Engineer: The target is a bacterial sulfotransferase family protein: MNIAIKQMKTLTVFRATYLEKVVQNNNYNLISGGTPRGGTSILGLLMKYFEFEMGKVHPTVYEDLDFHGVEVANWPELVKRKCKEMPGWSVKMPIATSCLSAFEQSCPMPVFLIIIRNPFSVSKSLIKHDPEYSSDEASYIKGMREALVNYNNFISELSSLSSPYIIVEHEKIMNSPKCFVSELVEVLNIKVDDEKIAQAVSLISRPGYKSIN

The starting minibinder is: MSALEEYKEAKKEFKEELEEADDDSPDLFDIFVKFNKALQELLDDAADDDDDDDDDDDGEEKKEKEKVLLEIFQDFIEGIIEFLIYLAEKKQ

Structure prediction before any mutation:
């Protein structure tokens, strides 16, 4: 059951028929990622706001604190433990897109949500937020090249998945945030009312979408 | 031939190979890698142009270069999605 592709206004859903079946279970594992500065904090914010089980998360980046300092080679065992201890354990990890197979092998019901972003926009964000990057042309080129390399790496990982996955462009989220939130709630079977959807739209529409507070 | 024209040809080749590719899956990744490489070479060429720190710069020219880069990289992002769709449809 691996054929249906659903192209929506903001989302592209791979294995859509399988996704519909998986999300009927309240304990599916939502694994979200992208590239560094690719906009994954939007995904983490929404996952927290919609009350996905995320374990002990960092308050503004929404990554699971138990992965700090853990080598990727040890992630399969940690993921298995998380899923056993917390049914429906879900995570936002930008670097997860370089090791999607570790989550797929270790989670009982994985669903992947991947944000992609224009490499030029990635560079601008890196320059703004990462002290390793300055505002000179060499830093812009470095950031864009790193984004291109990251996209080569995760395309191979995505093409190997047997699990359902969803791709969204950061640019479409920014241009159509209400459409994005509505589509995401629909395809992930998130049980919330219109007021909570409207609040989620407001949270991701403001500059510097950070902590929920 | 400009780096932009080389990119356009690499993009055209990528799309044509997607339509005519055999069932040999590894070759499809090589085609995508070639497309990505052409874009990285376009990026290198753009950096060389900026070595000419001619200070007739009036912000307008810089904004136009950024606009072109945004459009080119948007084409690349859309190409990623098209490639993933192609791979998924071939697996049927």
């Amino acid at each position: 059951m691996n054929i249906a592709i659903k192209q929506m206004k903001t989302l592209t859903v791979f294995r859509a028929t399988y996704l519909e079946k998986v999300v009927q279970n309240n304990n599916y594992n939502l694994i979200s990622g992208g590239t560094p500065r690719g906009g994954t904090s939007i995904l983490g914010l929404l996952m927290k706001y919609f009350e996905f089980e995320m374990g002990k998360v960092h308050p503004t980046v929404y990554e699971d604190l138990d992965f700090h300092g853990v080598e990727v080679a040890n992630w399969p065992e940690l993921v298995k433990r998380k899923c056993k201890e917390m049914p429906g354990w879900s995570v936002k990890m930008p670097i997860a897109t370089s090791c999607l197979s570790a989550f797929e092998q270790s989670c009982p019901m994985p669903v992947f949500l991947i944000i992609i972003r224009n490499p030029f926009s990635v560079s601008k964000s890196l320059i703004k937020h990462d002290p390793e990057y300055s505002s000179d042309e060499a830093s812009y080129i470095k950031g864009m090249r790193e984004a291109l390399v990251n996209y080569n790496n995760f395309i191979s990982e995505l093409s190997s998945l047997s699990s359902p996955y969803i791709i969204v462009e950061h640019e479409k989220i920014m241009n159509s945030p209400k459409c994005f939130v509505s589509e995401l709630v629909e395809v992930l079977n998130i049980k919330v009312d219109d007021e909570k959807i409207a609040q989620a739209v407001s949270l991701i529409s403001r500059p510097g979408y950070k902590s929920i507070n | 031939m400009s780096a932009l024209e080389e990119y356009k040809e690499a993009k055209k080749e990528f799309k044509e190979e997607l339509e005519e590719a055999d069932d040999d899956s590894p070759d499809l990744f090589d085609i995508f890698v070639k497309f990505n490489k052409a874009l990285q070479e376009l990026l290198d060429d753009a950096a060389d142009d900026d070595d000419d720190d001619d200070d007739d710069d009036d912000g307008e020219e810089k904004k136009e270069k950024e606009k072109v880069l945004l459009e080119i990289f948007q084409d690349f992002i859309e190409g990623i999605i098209e490639f993933l769709i192609y791979l998924a449809e071939k697996k049927q």

All structures and binding outcomes here are computed predictions, not measurements.

What happens with L84K and I85M in the binder's third helix?

Analyst: The variant is predicted to bind worse and is dropped. In the starting design, L84 rests against the target's F14 and L158, and I85 against its I5, Q7 and F14. The variant has no reliable placement, so its contacts are unknown. Lysine's charge probably suits this greasy patch poorly, though methionine may contribute.

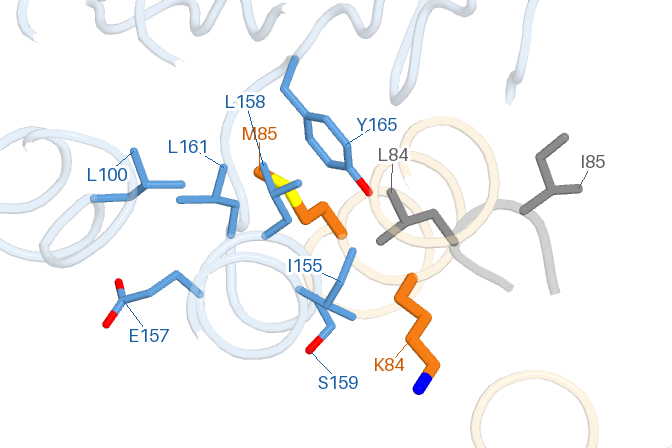
L84K and I85M laid onto the earlier design's pose near target I155, L158 and S159, with old side chains gray, new ones orange and target residues blue. Each close-up shows one of several predicted models, with close polar atoms joined by dashes; a bond that most other predictions lack is treated as absent in the text.

Engineer: What about D50E with E89R?

Analyst: Predicted binding is about the same, so the starting design stays. Binder D50, in the second helix, lies near the target's E137, another acid. The longer glutamate touches E137 but keeps the like-charge pairing. In the third helix, position 89 only grazes target I5 with either side chain.

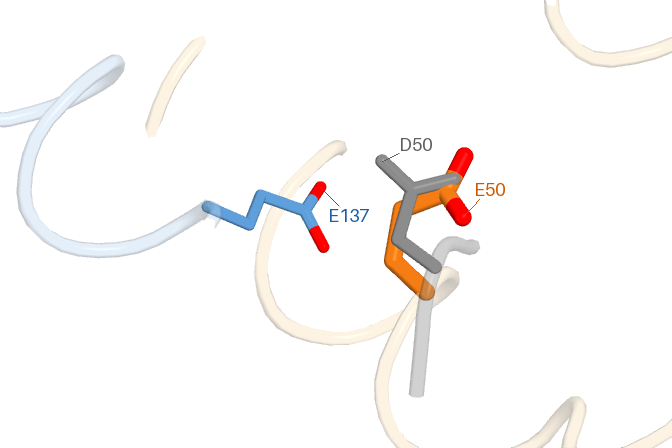
D50E beside target E137.

Engineer: And F32S, in the second helix?

Analyst: That is a predicted loss, and F32 stays. Its ring lies against the target's I155, and with serine the complex has no dependable arrangement. A small polar side chain presumably cannot cover that hydrophobic surface, and it may also support the binder's fold less well.

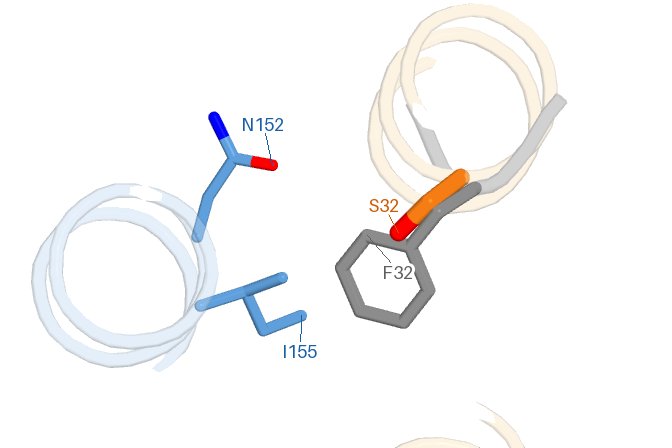
F32S with target N152 and I155.

Engineer: How do Q40D and Q74Y fare?

Analyst: They make no appreciable difference to predicted binding, and neither is kept. Binder position 40 goes from brushing the target to forming a salt bridge with its R145. Position 74 trades a hydrogen bond to target E169 for contact with N118 and E171, while binder I77 loses touch with target P119 and Y151. The gains and losses may cancel.

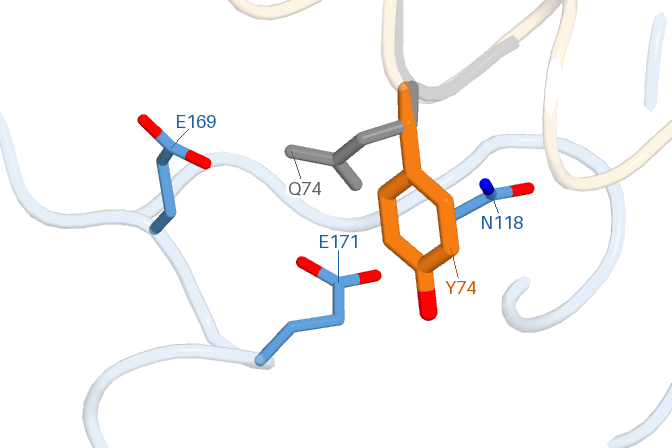
Q74Y among target N118, E169 and E171.

Engineer: What does N36Y do alongside I85H?

Analyst: The pair is predicted to bind worse and is set aside. Binder N36 hydrogen-bonds to the target's N152 and the backbone of L148, while I85 covers the patch around target I5 and F14. Tyrosine lacks asparagine's compact amide, and histidine is more polar than isoleucine. Either could hurt, but the variant's position is too uncertain to read contacts from.

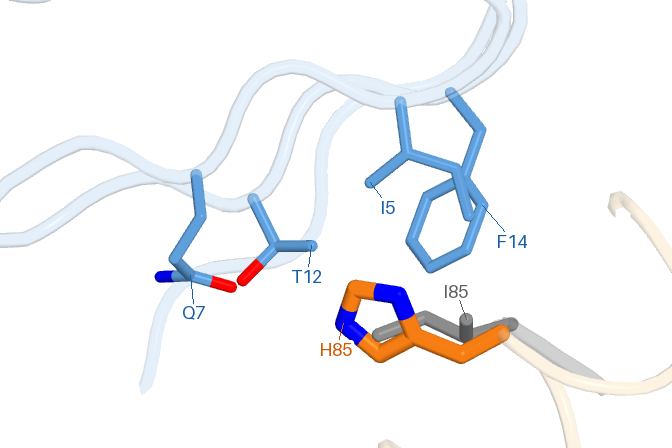
I85H near target I5, Q7, T12 and F14.

Engineer: What comes of K62R and A88V, both in the third helix?

Analyst: A predicted gain, making this the best design so far. K62 has no consistent contact, whereas arginine just reaches the target's S135 and Y140. Valine keeps alanine's contacts with target I5 and F14 and adds R15. Binder L87 also meets target S159, as K91 loses its hydrogen bond there. Fuller packing at the helix end may help, but the credit cannot be divided between the mutations.

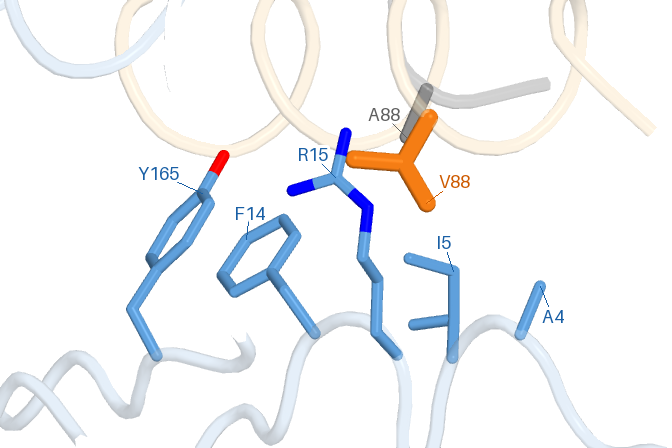
A88V with target A4, I5, F14, R15 and Y165.

Engineer: Building on that, what about L69Q and F83I?

Analyst: This variant is predicted to bind worse, so both are discarded. Binder position 69 shifts from skimming the target's M144 to touching F120. Position 83 still meets target I155, while binder V88 loses target R15. A polar amide in hydrophobic surroundings or the loss of a broad ring could be responsible, but the contacts offer no clear explanation.

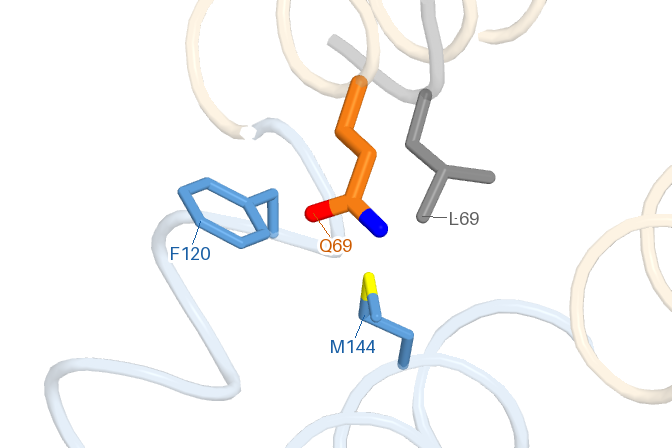
L69Q near target F120 and M144.

Engineer: And D50N together with F76R?

Analyst: The prediction is a loss, and the best design so far stands. Asparagine removes the binder's negative charge beside target E137, but arginine replaces a ring that sits against target L148 and Y151. No trustworthy complex emerges. Putting a charge on that hydrophobic surface seems the likelier problem, although neither mutation is seen alone.

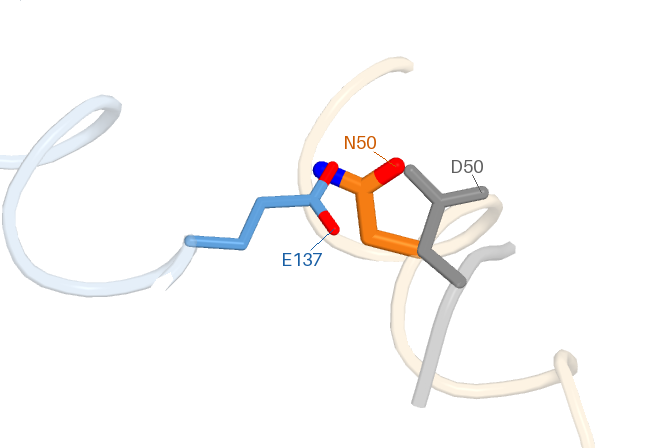
D50N laid onto the earlier design's pose beside target E137.

Engineer: What does L70I do by itself?

Analyst: Predicted binding is essentially unchanged, and leucine stays. Both binder residues touch the target's F120 and make a backbone hydrogen bond to N118. That bond needs no particular side chain, and the different branching appears to matter little.

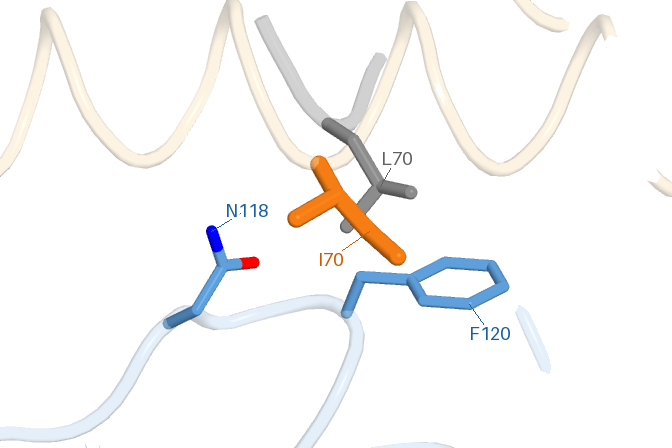
L70I with target N118 and F120.

Engineer: How about D50I?

Analyst: It is predicted to bind far better and becomes the best design so far. Isoleucine still touches the target's E137, now without a like charge, and also reaches I141. Elsewhere, binder F29 gains contact with target N152, F76 meets P119, and Q74 hydrogen-bonds to N118. This single mutation probably both relieves repulsion and adds hydrophobic packing. That fits the lack of benefit from glutamate, while asparagine's effect is obscured by F76R.

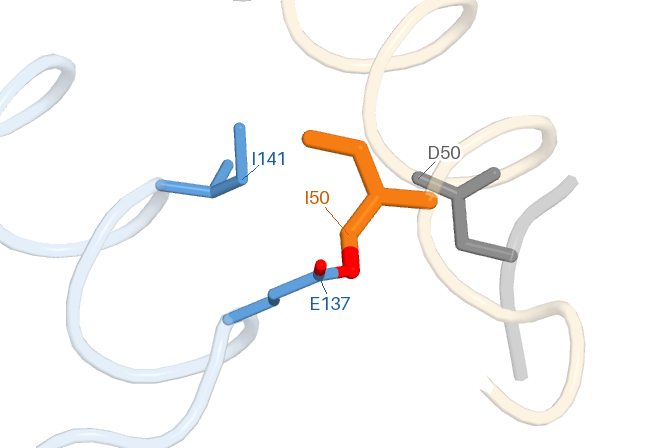
D50I with target E137 and I141.

Engineer: What follows from A47M and L87M?

Analyst: The prediction stays about level, and neither is carried forward. Methionine at binder position 47 turns a glancing contact with target I141 into a fuller one, but at 87 it loosens the contact with target S159. Binder F76 and E89 also lose target P119 and I5, respectively. The added bulk seems to bring no net benefit.

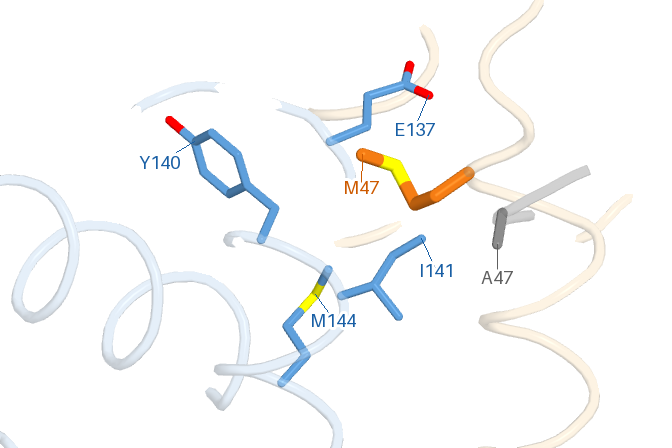
A47M near target E137, Y140, I141 and M144.

Engineer: What about N36Y paired with L39T, both in the second helix?

Analyst: That is a large predicted loss, so both are left behind. Tyrosine still touches the target's L148 and N152 but makes neither of asparagine's hydrogen bonds. The shorter, more polar threonine gives up leucine's contact with L148, and binder L43 loses target I141. Both variants containing N36Y fare worse, which suggests the amide matters, though each has a second mutation.

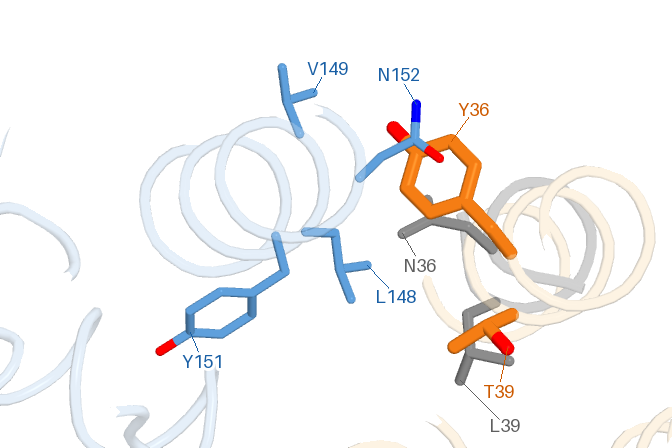
N36Y and L39T with target L148, V149, Y151 and N152.

Engineer: And N36I with L43Q?

Analyst: These are predicted to bind far worse and are not kept. Isoleucine touches target L148 but cannot form the amide's hydrogen bonds. Binder L43 nestles against target I141, M144 and R145, whereas glutamine keeps the M144 contact and hydrogen-bonds to the backbone of I141. Binder D48 and D51 also end up near the target's acidic E137. The new bond apparently cannot offset these changes.

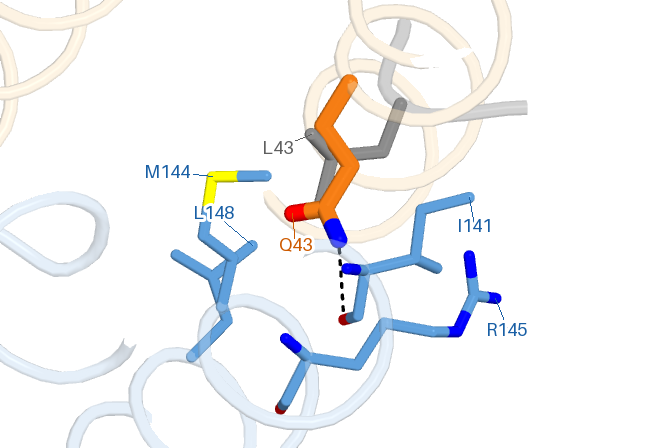
L43Q with target I141, M144, R145 and L148.

Engineer: How do K65R and F73M turn out, in the third helix?

Analyst: The variant is predicted to bind better and is now the best design so far. K65 makes no lasting contact, but arginine forms a salt bridge with the target's E137. Methionine preserves phenylalanine's contacts with target P119, M144 and L148. Binder Q40 also gains a hydrogen bond to target R145, and L43 reaches L148. The salt bridge is a plausible cause, though the flexible methionine may also let the helices settle differently.

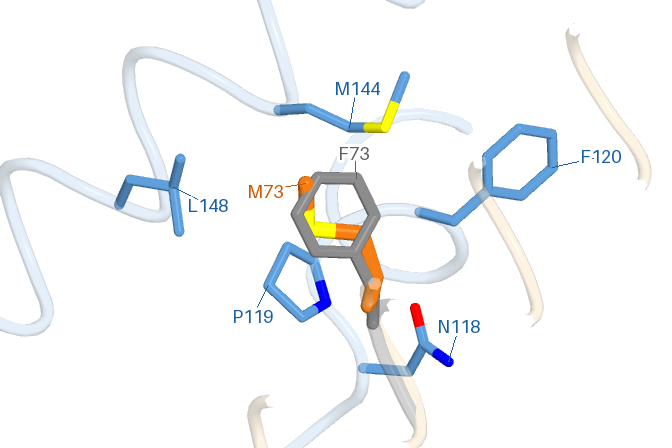
F73M among target N118, P119, F120, M144 and L148.

Engineer: What is the effect of E61A and L70E?

Analyst: There is little predicted change, and neither is adopted. Binder position 61 has no regular contact with the target before or after. Glutamate at 70 touches target F120, as leucine does, and makes a backbone hydrogen bond to N118. Together with L70I, this suggests a tolerant position, perhaps because the side chain's tip can face water.

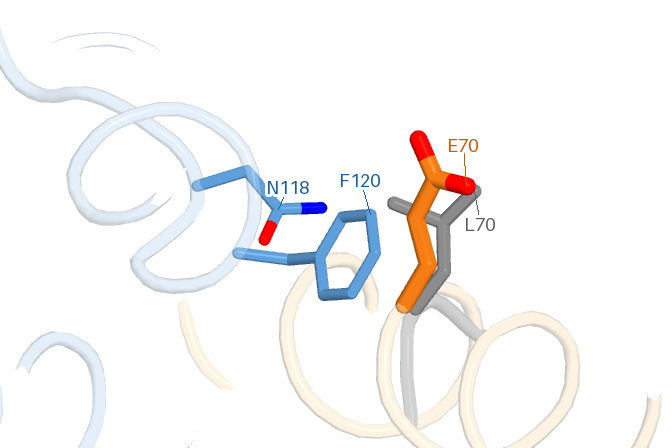
L70E beside target N118 and F120.

Engineer: And M73R with I81V?

Analyst: The predicted loss is large, and both are dropped. Arginine leaves the site methionine fills among target P119, M144 and L148, and lies against N118 and F120 instead. Binder I81 contacts target I116 and E169, which the shorter valine only brushes. Binder L39 and I50 also lose target L148 and I141, respectively. A charge avoiding a hydrophobic site and thinner packing at 81 could both contribute.

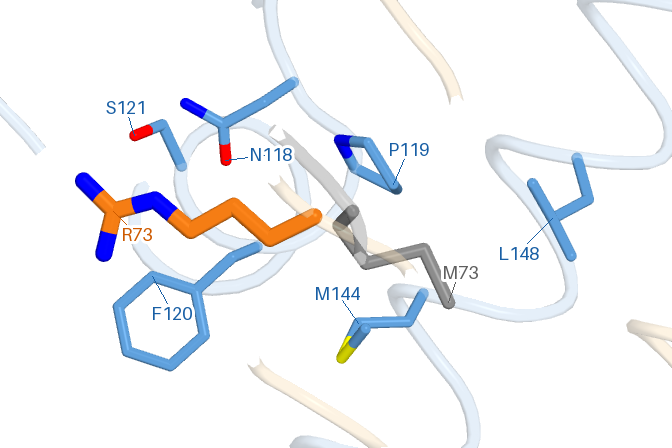
M73R near target N118, P119, F120, M144 and L148.

Engineer: Which design is best overall?

Analyst: The one carrying D50I, K62R, K65R, F73M and A88V, which is predicted to bind far better than the start and has a confidently modelled interface. Its sequence is: MSALEEYKEAKKEFKEELEEADDDSPDLFDIFVKFNKALQELLDDAADDIDDDDDDDDGEERKEREKVLLEIMQDFIEGIIEFLIYLVEKKQ

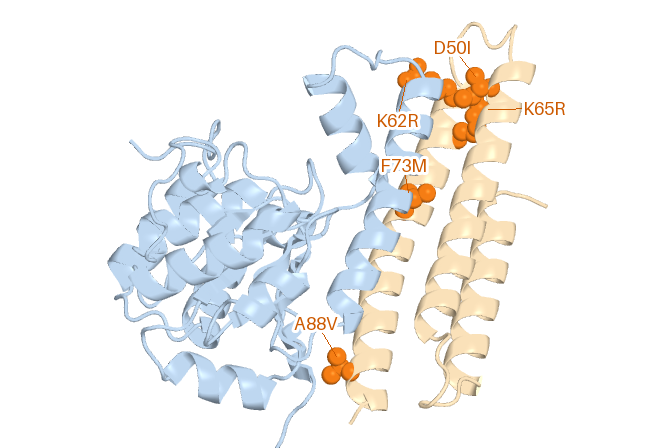
The whole final complex, with the target pale blue, the binder pale orange and side chains that differ from the start as orange spheres.

Engineer: So what does this target want from a binder?

Analyst: The predictions favor broad hydrophobic coverage from the binder's second and third helices. F32 and F83 cover target I155. L39, L43, F76 and methionine or phenylalanine at 73 surround target L148, with M144, P119 and Y151 nearby. I77 and I81 meet target I116, while L84, I85 and V88 cover the patch around target F14.

Near the target's E137, they favor isoleucine at binder position 50, the clearest single improvement. Arginines at 62 and 65 also suit that acidic region, although each arrives with another mutation. Binder N36 appears to need its amide for hydrogen bonds to target N152 and the L148 backbone, and Q40 and D44 supply polar partners for target R145. Positions 61, 70 and 89 look more forgiving.

The predictions argue against an acid at 50 and a small polar residue at 32. With less certainty, since those mutations come in pairs, they also argue against replacing N36 or putting polar or charged side chains at 39, 43, 73, 76, 84 and 85.